The target was cytidylyl-2-hydroxypropylphosphonate hydrolase from Streptomyces fradiae, possibly a single domain of it. Its site comprised a tryptophan-bearing strand, the adjoining loops, and a helical face of alanines flanked by arginines.

Target sequence: MTEAASEGTESFAFGAVVERRDELDGRPWISYPVRVVADTPELVAVHLSHGTRLTFGDDPFSWGPHPWQLFGDRWQSAGILQLHRPGRGHSVWVLRDADTGAFREWYVNVEAPWRRTPTGFSTLDHEIDLVVPADSRTLRWKDVEKFEERARIGHFSPEEATAIRAEAADVAREIAAGEQWWDTRWSRWEPPAGWNALLQSFETEGS

Starting minibinder sequence: GEILTIEELKEKIAEEVEEAKEEYEENEDLLAYVAEKEFEFTDEDGETKTVTLVIIVALNEDGDTVILISLVIR

Predicted starting complex, target first:
Amino acid sequence: MTEAASEGTESFAFGAVVERRDELDGRPWISYPVRVVADTPELVAVHLSHGTRLTFGDDPFSWGPHPWQLFGDRWQSAGILQLHRPGRGHSVWVLRDADTGAFREWYVNVEAPWRRTPTGFSTLDHEIDLVVPADSRTLRWKDVEKFEERARIGHFSPEEATAIRAEAADVAREIAAGEQWWDTRWSRWEPPAGWNALLQSFETEGS
Amino acid sequence: GEILTIEELKEKIAEEVEEAKEEYEENEDLLAYVAEKEFEFTDEDGETKTVTLVIIVALNEDGDTVILISLVIR
């Protein structure tokens, strides 16, 4: 192993526009531009701005179309800061109220560990989410039952499903113990002025 | 410690899951209930393996109790 590691070791600069993609069936399922907030061995952080263009791959996919496709081709909610510890199987999304901008919750998205690409980062959603509301210390599961049904019908191999459950359990344990890896001061982070919607596409249309 | 058969392991896991539910339901202030246990067992090939069982009990967004179970064999 030589060339991929060499090419993938350089960090992206603060403010660089990069691709954030979920890759399914060997091709992009969804792709959208984000701005890099941090890119270190301990933290990759990217920001998805309100109004940013979402690009969906062409059907068919083994899991069907990406669920966000039902809501259009633009991100219509408040901007999202996504925090990822390299090597882990999740990222933590800082969700805000669309009307007030107030911090609403930590949304833990269980997903493939992020892989560095020439244009940005690639992952794949693993269905399970955990929610920690700003005004409650309650940890809430989301979509565990849906995950188990998807595992039963073969969307994840037995080995993948085992790893997904282990990751979800690990991050849940950390949160319950007050040992979450991320700095909770990120809930107060605001994007620089001028970080508007991004309209770049990273895909050539197949039609 | 004791080395379980596969059937004994299944029974032990079921017992641990029920106990975790009871502990969560009995403790009004818990944000989540976490249990972690290790067991040794003999697999179908006669090999001794260790399994780590992690159980996380918490509510979902509808207020129903949901249990995530992680089993990792080494």

All structures and all effects on binding were computed rather than measured, each outcome reflecting an assessment of a predicted interface. The binder had 74 residues, and every higher residue number below belongs to the target.

Initially, the binder's first strand met target Arg173 through Val34 and a salt bridge from Glu36. On its second strand, Val54, Ile56 and Ala58 lay across the site, and Leu59 paired its backbone with that of target Trp141. Val66, Leu68 and Ser70 made contact from the third strand, while Leu31, in a loop, rested on target Arg137 and Thr138. Each variant was made from the best design so far, termed the baseline.

Ile56Tyr altered a second-strand residue that lay against target Trp141, Ala169 and Ala172. Its predicted effect was to weaken binding greatly, and the starting design remained the baseline. The binder could no longer be placed reliably on the target. The tyrosine ring was probably too large for the space between the tryptophan and the helix.

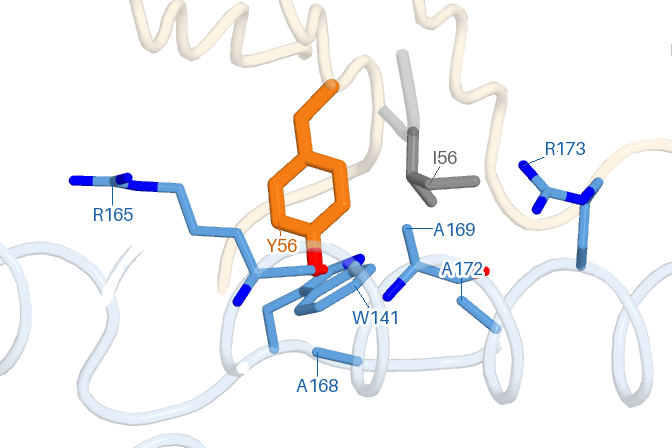
Ile56Tyr is shown with the old side chain in gray, the new one in orange, and target residues including Trp141, Ala169 and Ala172 in blue. In every panel, a dashed line is a polar contact in that particular model; the text goes by what most predictions agree on, which may be fewer bonds.

Val17Ala+Ile56Val changed the same isoleucine together with a first-helix valine that had no persistent target contact. Carrying both, the binder was predicted to improve in binding, and it became the baseline. Val56 kept the isoleucine's packing partners and added a backbone hydrogen bond to target Trp141, while Ala17 stayed off the interface. The shorter side chain at 56 may have let the strand settle closer, although neither mutation was tested alone.

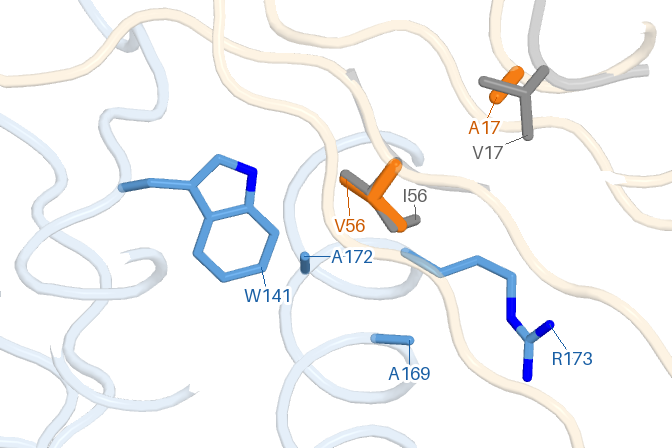
Ile56Val and Val17Ala are shown with target Trp141, Ala169, Ala172 and Arg173.

Thr48Ile+Asn60Asp involved two second-strand residues: Thr48 had no consistent contact, and Asn60 grazed target Arg140 and Trp141. With this pair, affinity was expected to hold roughly steady, and the baseline was kept. Ile48 found no partner, whereas Asp60 formed a backbone hydrogen bond to Arg140. That gain was possibly offset elsewhere, since binder Val54 left Ala169, and Val56 lost its hydrogen bond and its contact with Ala172.

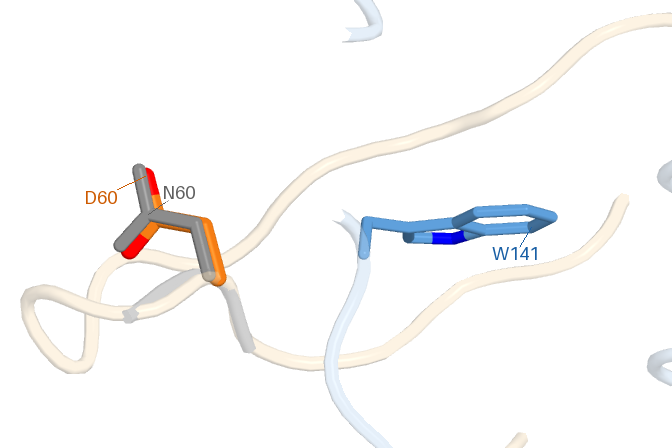
Asn60Asp is shown with target Trp141.

Ala58Gly+Val66Gln replaced a second-strand alanine resting on target Leu139 and a third-strand valine lying against Trp141 and Val144. The pair made predicted binding stronger and was carried forward. Gly58 only brushed Leu139 and Trp141, and Gln66 retained the valine's partners. Binder Leu59 gained contact with Thr138 and a backbone hydrogen bond with Leu139. Removing the methyl group may have allowed longer backbone pairing, though the glutamine could also have contributed.

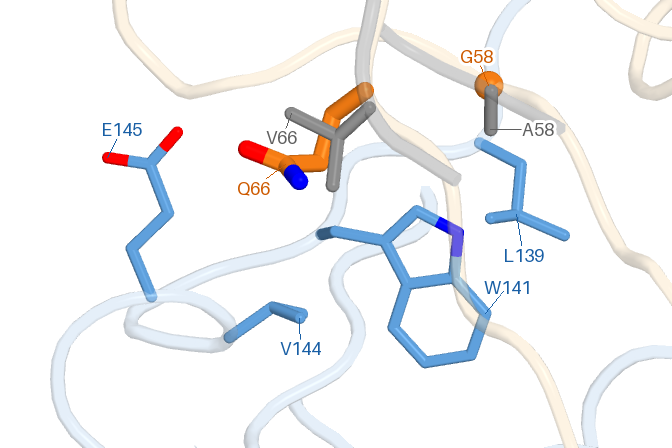
Val66Gln and Ala58Gly are shown with target Leu139, Trp141, Val144 and Glu145.

Gly58Ala+Gln66Glu restored the methyl group beside target Leu139 and placed a charge where glutamine met Trp141 and Val144. The change hurt computed binding and was not retained. Both positions kept their contacts, and Glu66 added a hydrogen bond to the backbone of target Glu145. However, binder Leu31 and Ala32 came away from Leu139, breaking a backbone hydrogen bond made by Leu31. This loosening of the loop plausibly outweighed the new bond.

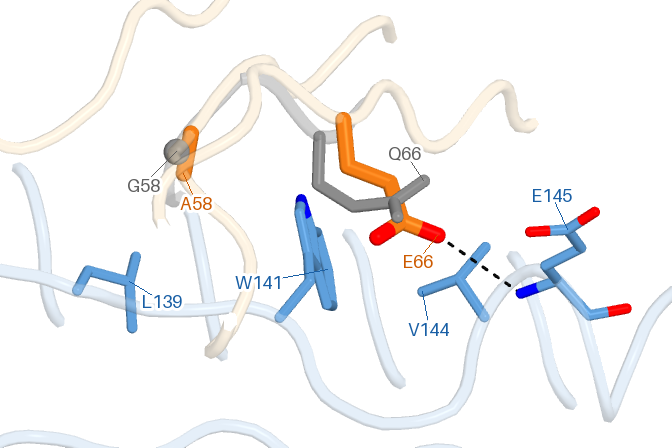
Gln66Glu and Gly58Ala are shown with target Leu139, Trp141, Val144 and Glu145.

Thr48Ile, now alone, exchanged a second-strand threonine that had no regular target partner. Its predicted effect was to leave binding essentially as it was, and the baseline stood. The isoleucine likewise made no lasting contact, so its added hydrophobic surface presumably had nothing on the target to cover.

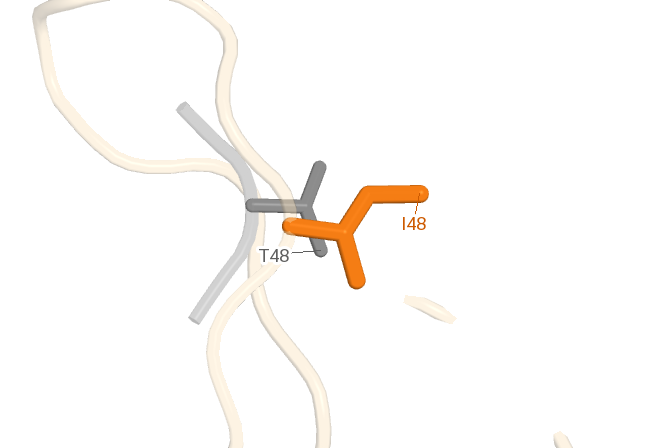
Thr48Ile is shown, with no target residue near enough to be drawn.

Val54Met+Leu59Arg altered two second-strand residues. Val54 had touched target Ala169, while Leu59 had lain against Thr138 and Arg140 and paired its backbone with Leu139 and Trp141. Carrying these mutations, the binder was slightly improved in predicted binding and became the baseline. Met54 reached Arg173 as well as Ala169. Arg59 kept the backbone bonds without the leucine's packing, and binder Leu31 left Arg137. Methionine's longer reach may have helped, but the small gain could not be assigned to either mutation.

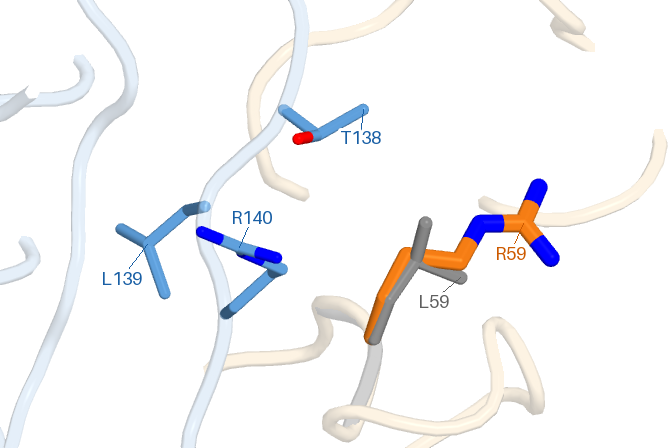
Leu59Arg is shown with target Thr138, Leu139 and Arg140.

Arg59Ile+Leu68Ile changed the residue paired with target Leu139 and Trp141, and a third-strand leucine seated among Ile128, Trp141, Ala168 and Ala169. With both isoleucines, affinity was expected to fall sharply, and neither was adopted. No dependable binding arrangement emerged. Isoleucine branches nearer the backbone than leucine and may have fitted poorly at 68, though disruption at 59 could not be excluded.

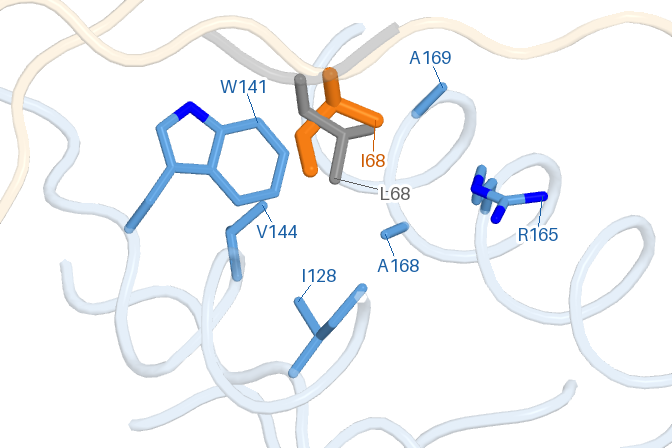
Leu68Ile is shown with target Ile128, Trp141, Val144, Arg165, Ala168 and Ala169.

Val56Ile+Arg59Leu restored two starting residues, replacing the valine against target Trp141, Ala169 and Ala172 and the arginine paired with Leu139 and Trp141. The pair made modelled binding weaker and was set aside. Both positions kept their interactions, with Ile56 adding Arg173 and Leu59 adding Thr138. Binder Leu31 shifted from Ile175 to Arg137 and Ala176. These contacts did not readily explain the decline, although crowding at 56 was one possibility.

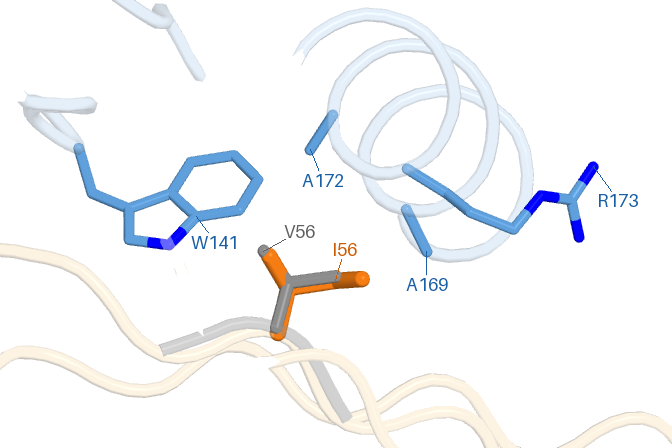
Val56Ile is shown with target Trp141, Ala169, Ala172 and Arg173.

Glu36Val+Val56Ile enlarged the same valine and removed a first-strand glutamate that by then only skimmed target Arg173. The change hurt predicted binding severely, and the baseline was kept. Val36 had no stable contact, and Ile56 retained its packing but lacked the backbone hydrogen bond to Trp141. Binder Tyr24 gained a hydrogen bond to Thr138, while Leu31 again left Ile175. Extra bulk at 56 and the loss of a negative charge near the arginine may both have been costly.

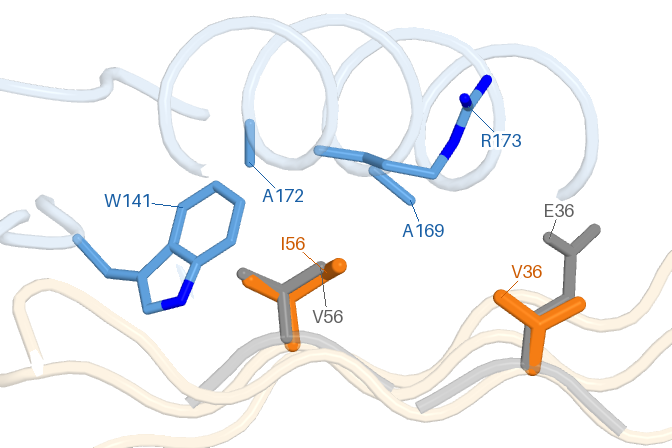
Val56Ile and Glu36Val are shown with target Trp141, Ala169, Ala172 and Arg173.

Val56Phe placed an aromatic ring where valine had nestled against target Trp141, Ala169 and Ala172. Its computed effect was to weaken binding greatly, so valine was retained. As with tyrosine, no trustworthy complex was obtained. Because phenylalanine lacks the hydroxyl group, the two results pointed to ring size rather than polarity as the obstacle.

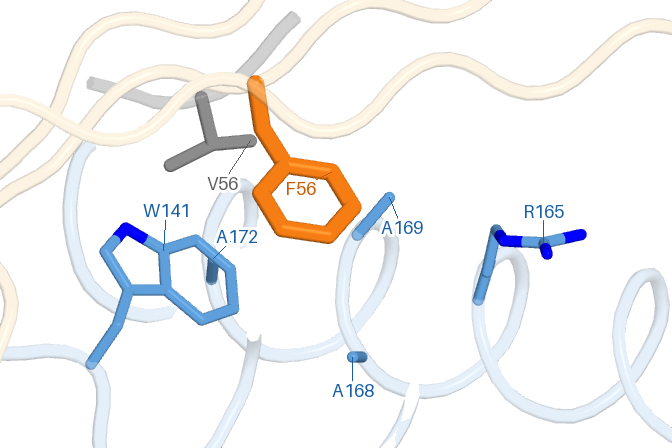
Val56Phe is shown with target Trp141, Arg165, Ala168, Ala169 and Ala172.

Ile67Pro replaced a third-strand residue in only glancing contact with target Trp141 and Val144. Carrying it, the binder was slightly improved in modelled binding and became the baseline. Pro67 touched the same residues just as lightly, so the contacts did not account for the gain. Proline restricts backbone rotation and might have steadied the neighbouring Gln66 and Leu68.

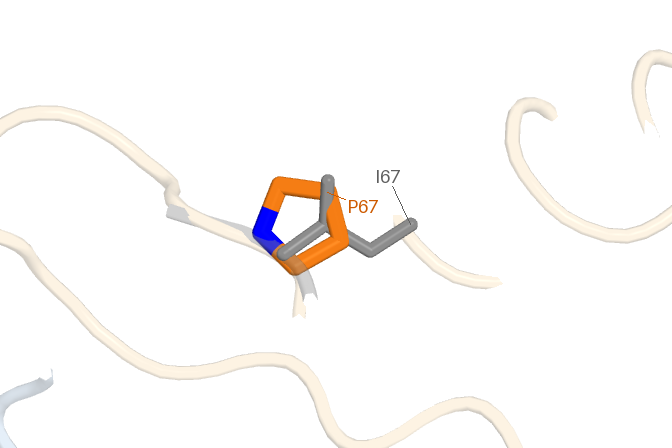
Ile67Pro is shown, with no target residue close enough to appear.

Ala32Pro+Met54Val changed a loop alanine resting on target Leu139 and the methionine spanning Ala169 and Arg173. With this pair, affinity was expected to fall, and the variant was dropped. Pro32 kept Leu139 and added Ala176, and Val54 kept the methionine's partners. Binder Asp29 and Glu36 formed salt bridges with Arg137 and Arg173, respectively. However, Leu31 moved onto Arg137, giving up Thr138 and both its packing and backbone bond with Leu139. The proline may have reshaped the loop at a cost the salt bridges did not repay.

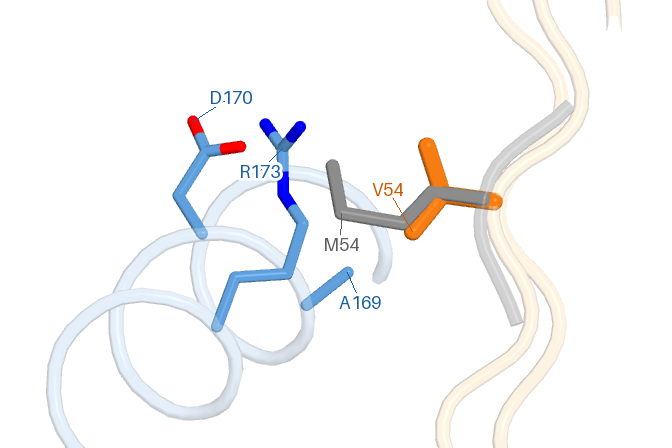
Met54Val is shown with target Ala169, Asp170 and Arg173.

Pro67Ile+Ile69Asp altered two third-strand residues, the proline grazing target Trp141 and Val144 and the isoleucine grazing Arg165. The pair made predicted binding far weaker and was not kept. The binder's position on the target became uncertain. Since isoleucine at 67 had been only slightly less favorable, suspicion fell on aspartate, a poor strand former that may have destabilized the sheet.

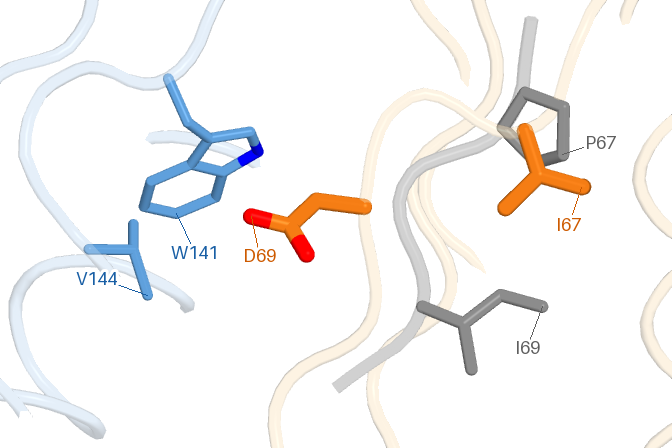
Ile69Asp and Pro67Ile are shown with target Trp141 and Val144, the old binder being superimposed on the new pose.

Gln66Pro replaced the third-strand glutamine lying against target Trp141. The change hurt computed binding severely, and glutamine was retained. No reliable placement was found from which to read contacts. Proline lacks an amide hydrogen and, though accepted at the next position, may here have distorted the strand or uncovered the tryptophan.

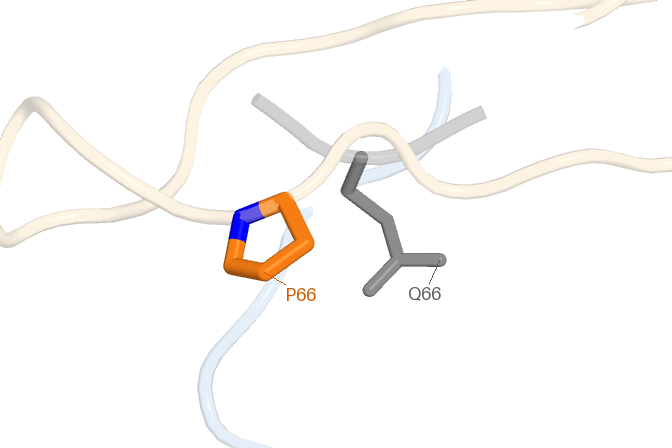
Gln66Pro is shown with the old binder superimposed on the new pose and no target residue near enough to be drawn.

Val51Leu+Met54Val combined a second-strand position lacking sustained contact with the one touching target Ala169 and Arg173. The predicted effect was to leave binding much as it was, and the baseline stood. Leu51 stayed off the interface, and Val54 touched only Ala169. Binder Glu36 gained packing and a salt bridge with Arg173, Glu61 moved away from the like-charged Asp143, and Ser70 left Arg165. These gains and losses apparently balanced.

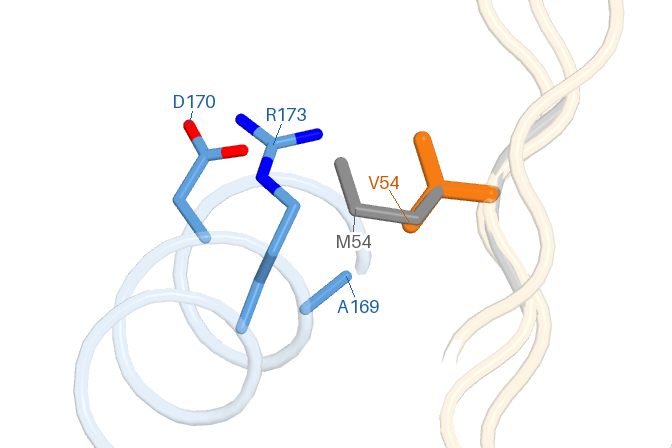
Met54Val is shown alongside target Ala169, Asp170 and Arg173.

Glu22Lys+Ile69Val reversed a first-helix charge with no lasting target contact and shortened the residue brushing target Arg165. Carrying both, the binder was essentially unchanged in predicted binding, and neither was adopted. Lys22 found no partner and Val69 still brushed Arg165. Binder Glu61 lost a salt bridge with Lys142 and Leu68 lost contact with Val144, suggesting that neither interaction was essential.

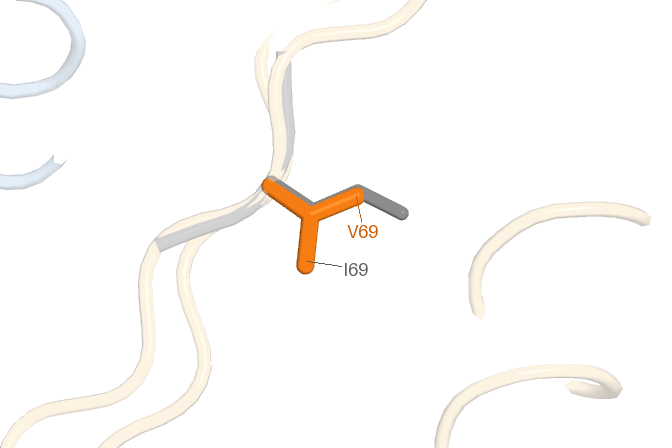
Ile69Val is shown, with no target residue within drawing range.

Met54Val+Ile69Glu changed the methionine on target Ala169 and Arg173 and the isoleucine at the edge of Arg165. With these mutations, affinity was expected to stay about level, and the baseline was kept. Val54 held both partners, while Glu69 only skimmed Arg165 without forming a salt bridge. Binder Leu31 gained packing and a backbone bond with Arg137, and Glu36 bridged to Arg173, but Glu61 lost its bridge to Lys142 and Leu68 left Val144. Tolerance of glutamate suggested that negative charge alone did not explain the earlier aspartate result.

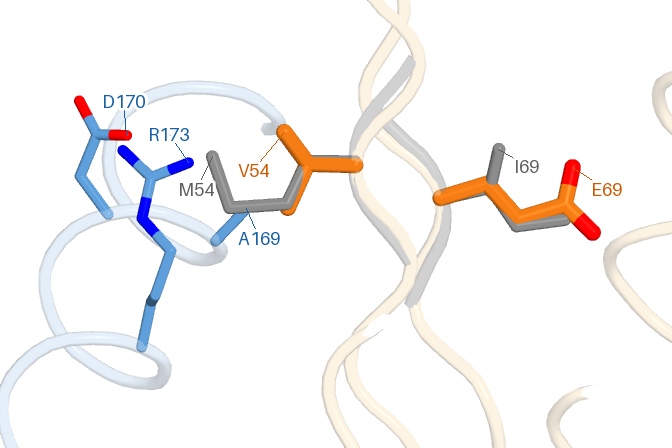
Met54Val and Ile69Glu are shown with target Ala169, Asp170 and Arg173.

The best design overall carried Val17Ala+Val54Met+Ile56Val+Ala58Gly+Leu59Arg+Val66Gln+Ile67Pro. It was predicted to bind far better than the starting design, and its interface was modelled with confidence.

Final sequence: GEILTIEELKEKIAEEAEEAKEEYEENEDLLAYVAEKEFEFTDEDGETKTVTLMIVVGRNEDGDTQPLISLVIR

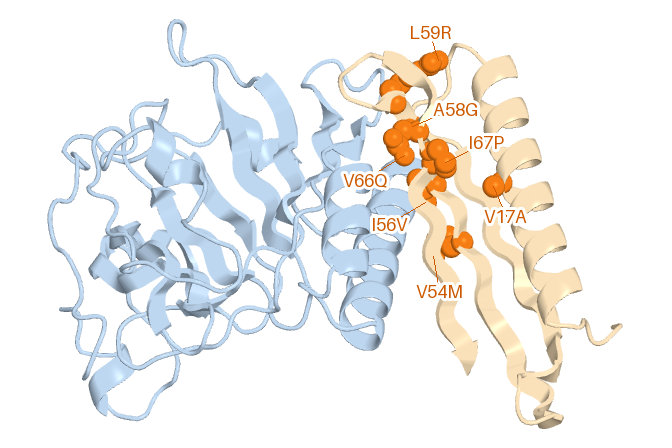
The whole final complex is shown with the target in pale blue, the binder in pale orange, and side chains that differ from the start as orange spheres.

Overall, the predictions favored compact aliphatic side chains against target Trp141 and the helical Ala168, Ala169 and Ala172, supplied by binder Val56 and Leu68, with Gln66 also covering the tryptophan. They also favored backbone pairing with target Leu139 and Trp141 through binder position 59, which held with leucine or arginine and was extended in the variant that introduced Gly58. Binder Leu31 and Ala32 appeared to secure Leu139, since both variants in which Leu31 released it fared worse. At the rim, methionine or valine served at 54, with Val34 and an acidic residue at 36 near target Arg173, but additional salt bridges did not reliably help.

The predictions most clearly disfavored aromatic rings at 56 and proline at 66, although proline at 67 was mildly beneficial. Isoleucine at 56, 59 or 68, proline at 32, valine at 36, alanine at 58 with glutamate at 66, and aspartate at 69 also appeared best avoided, on the less certain evidence of paired mutations.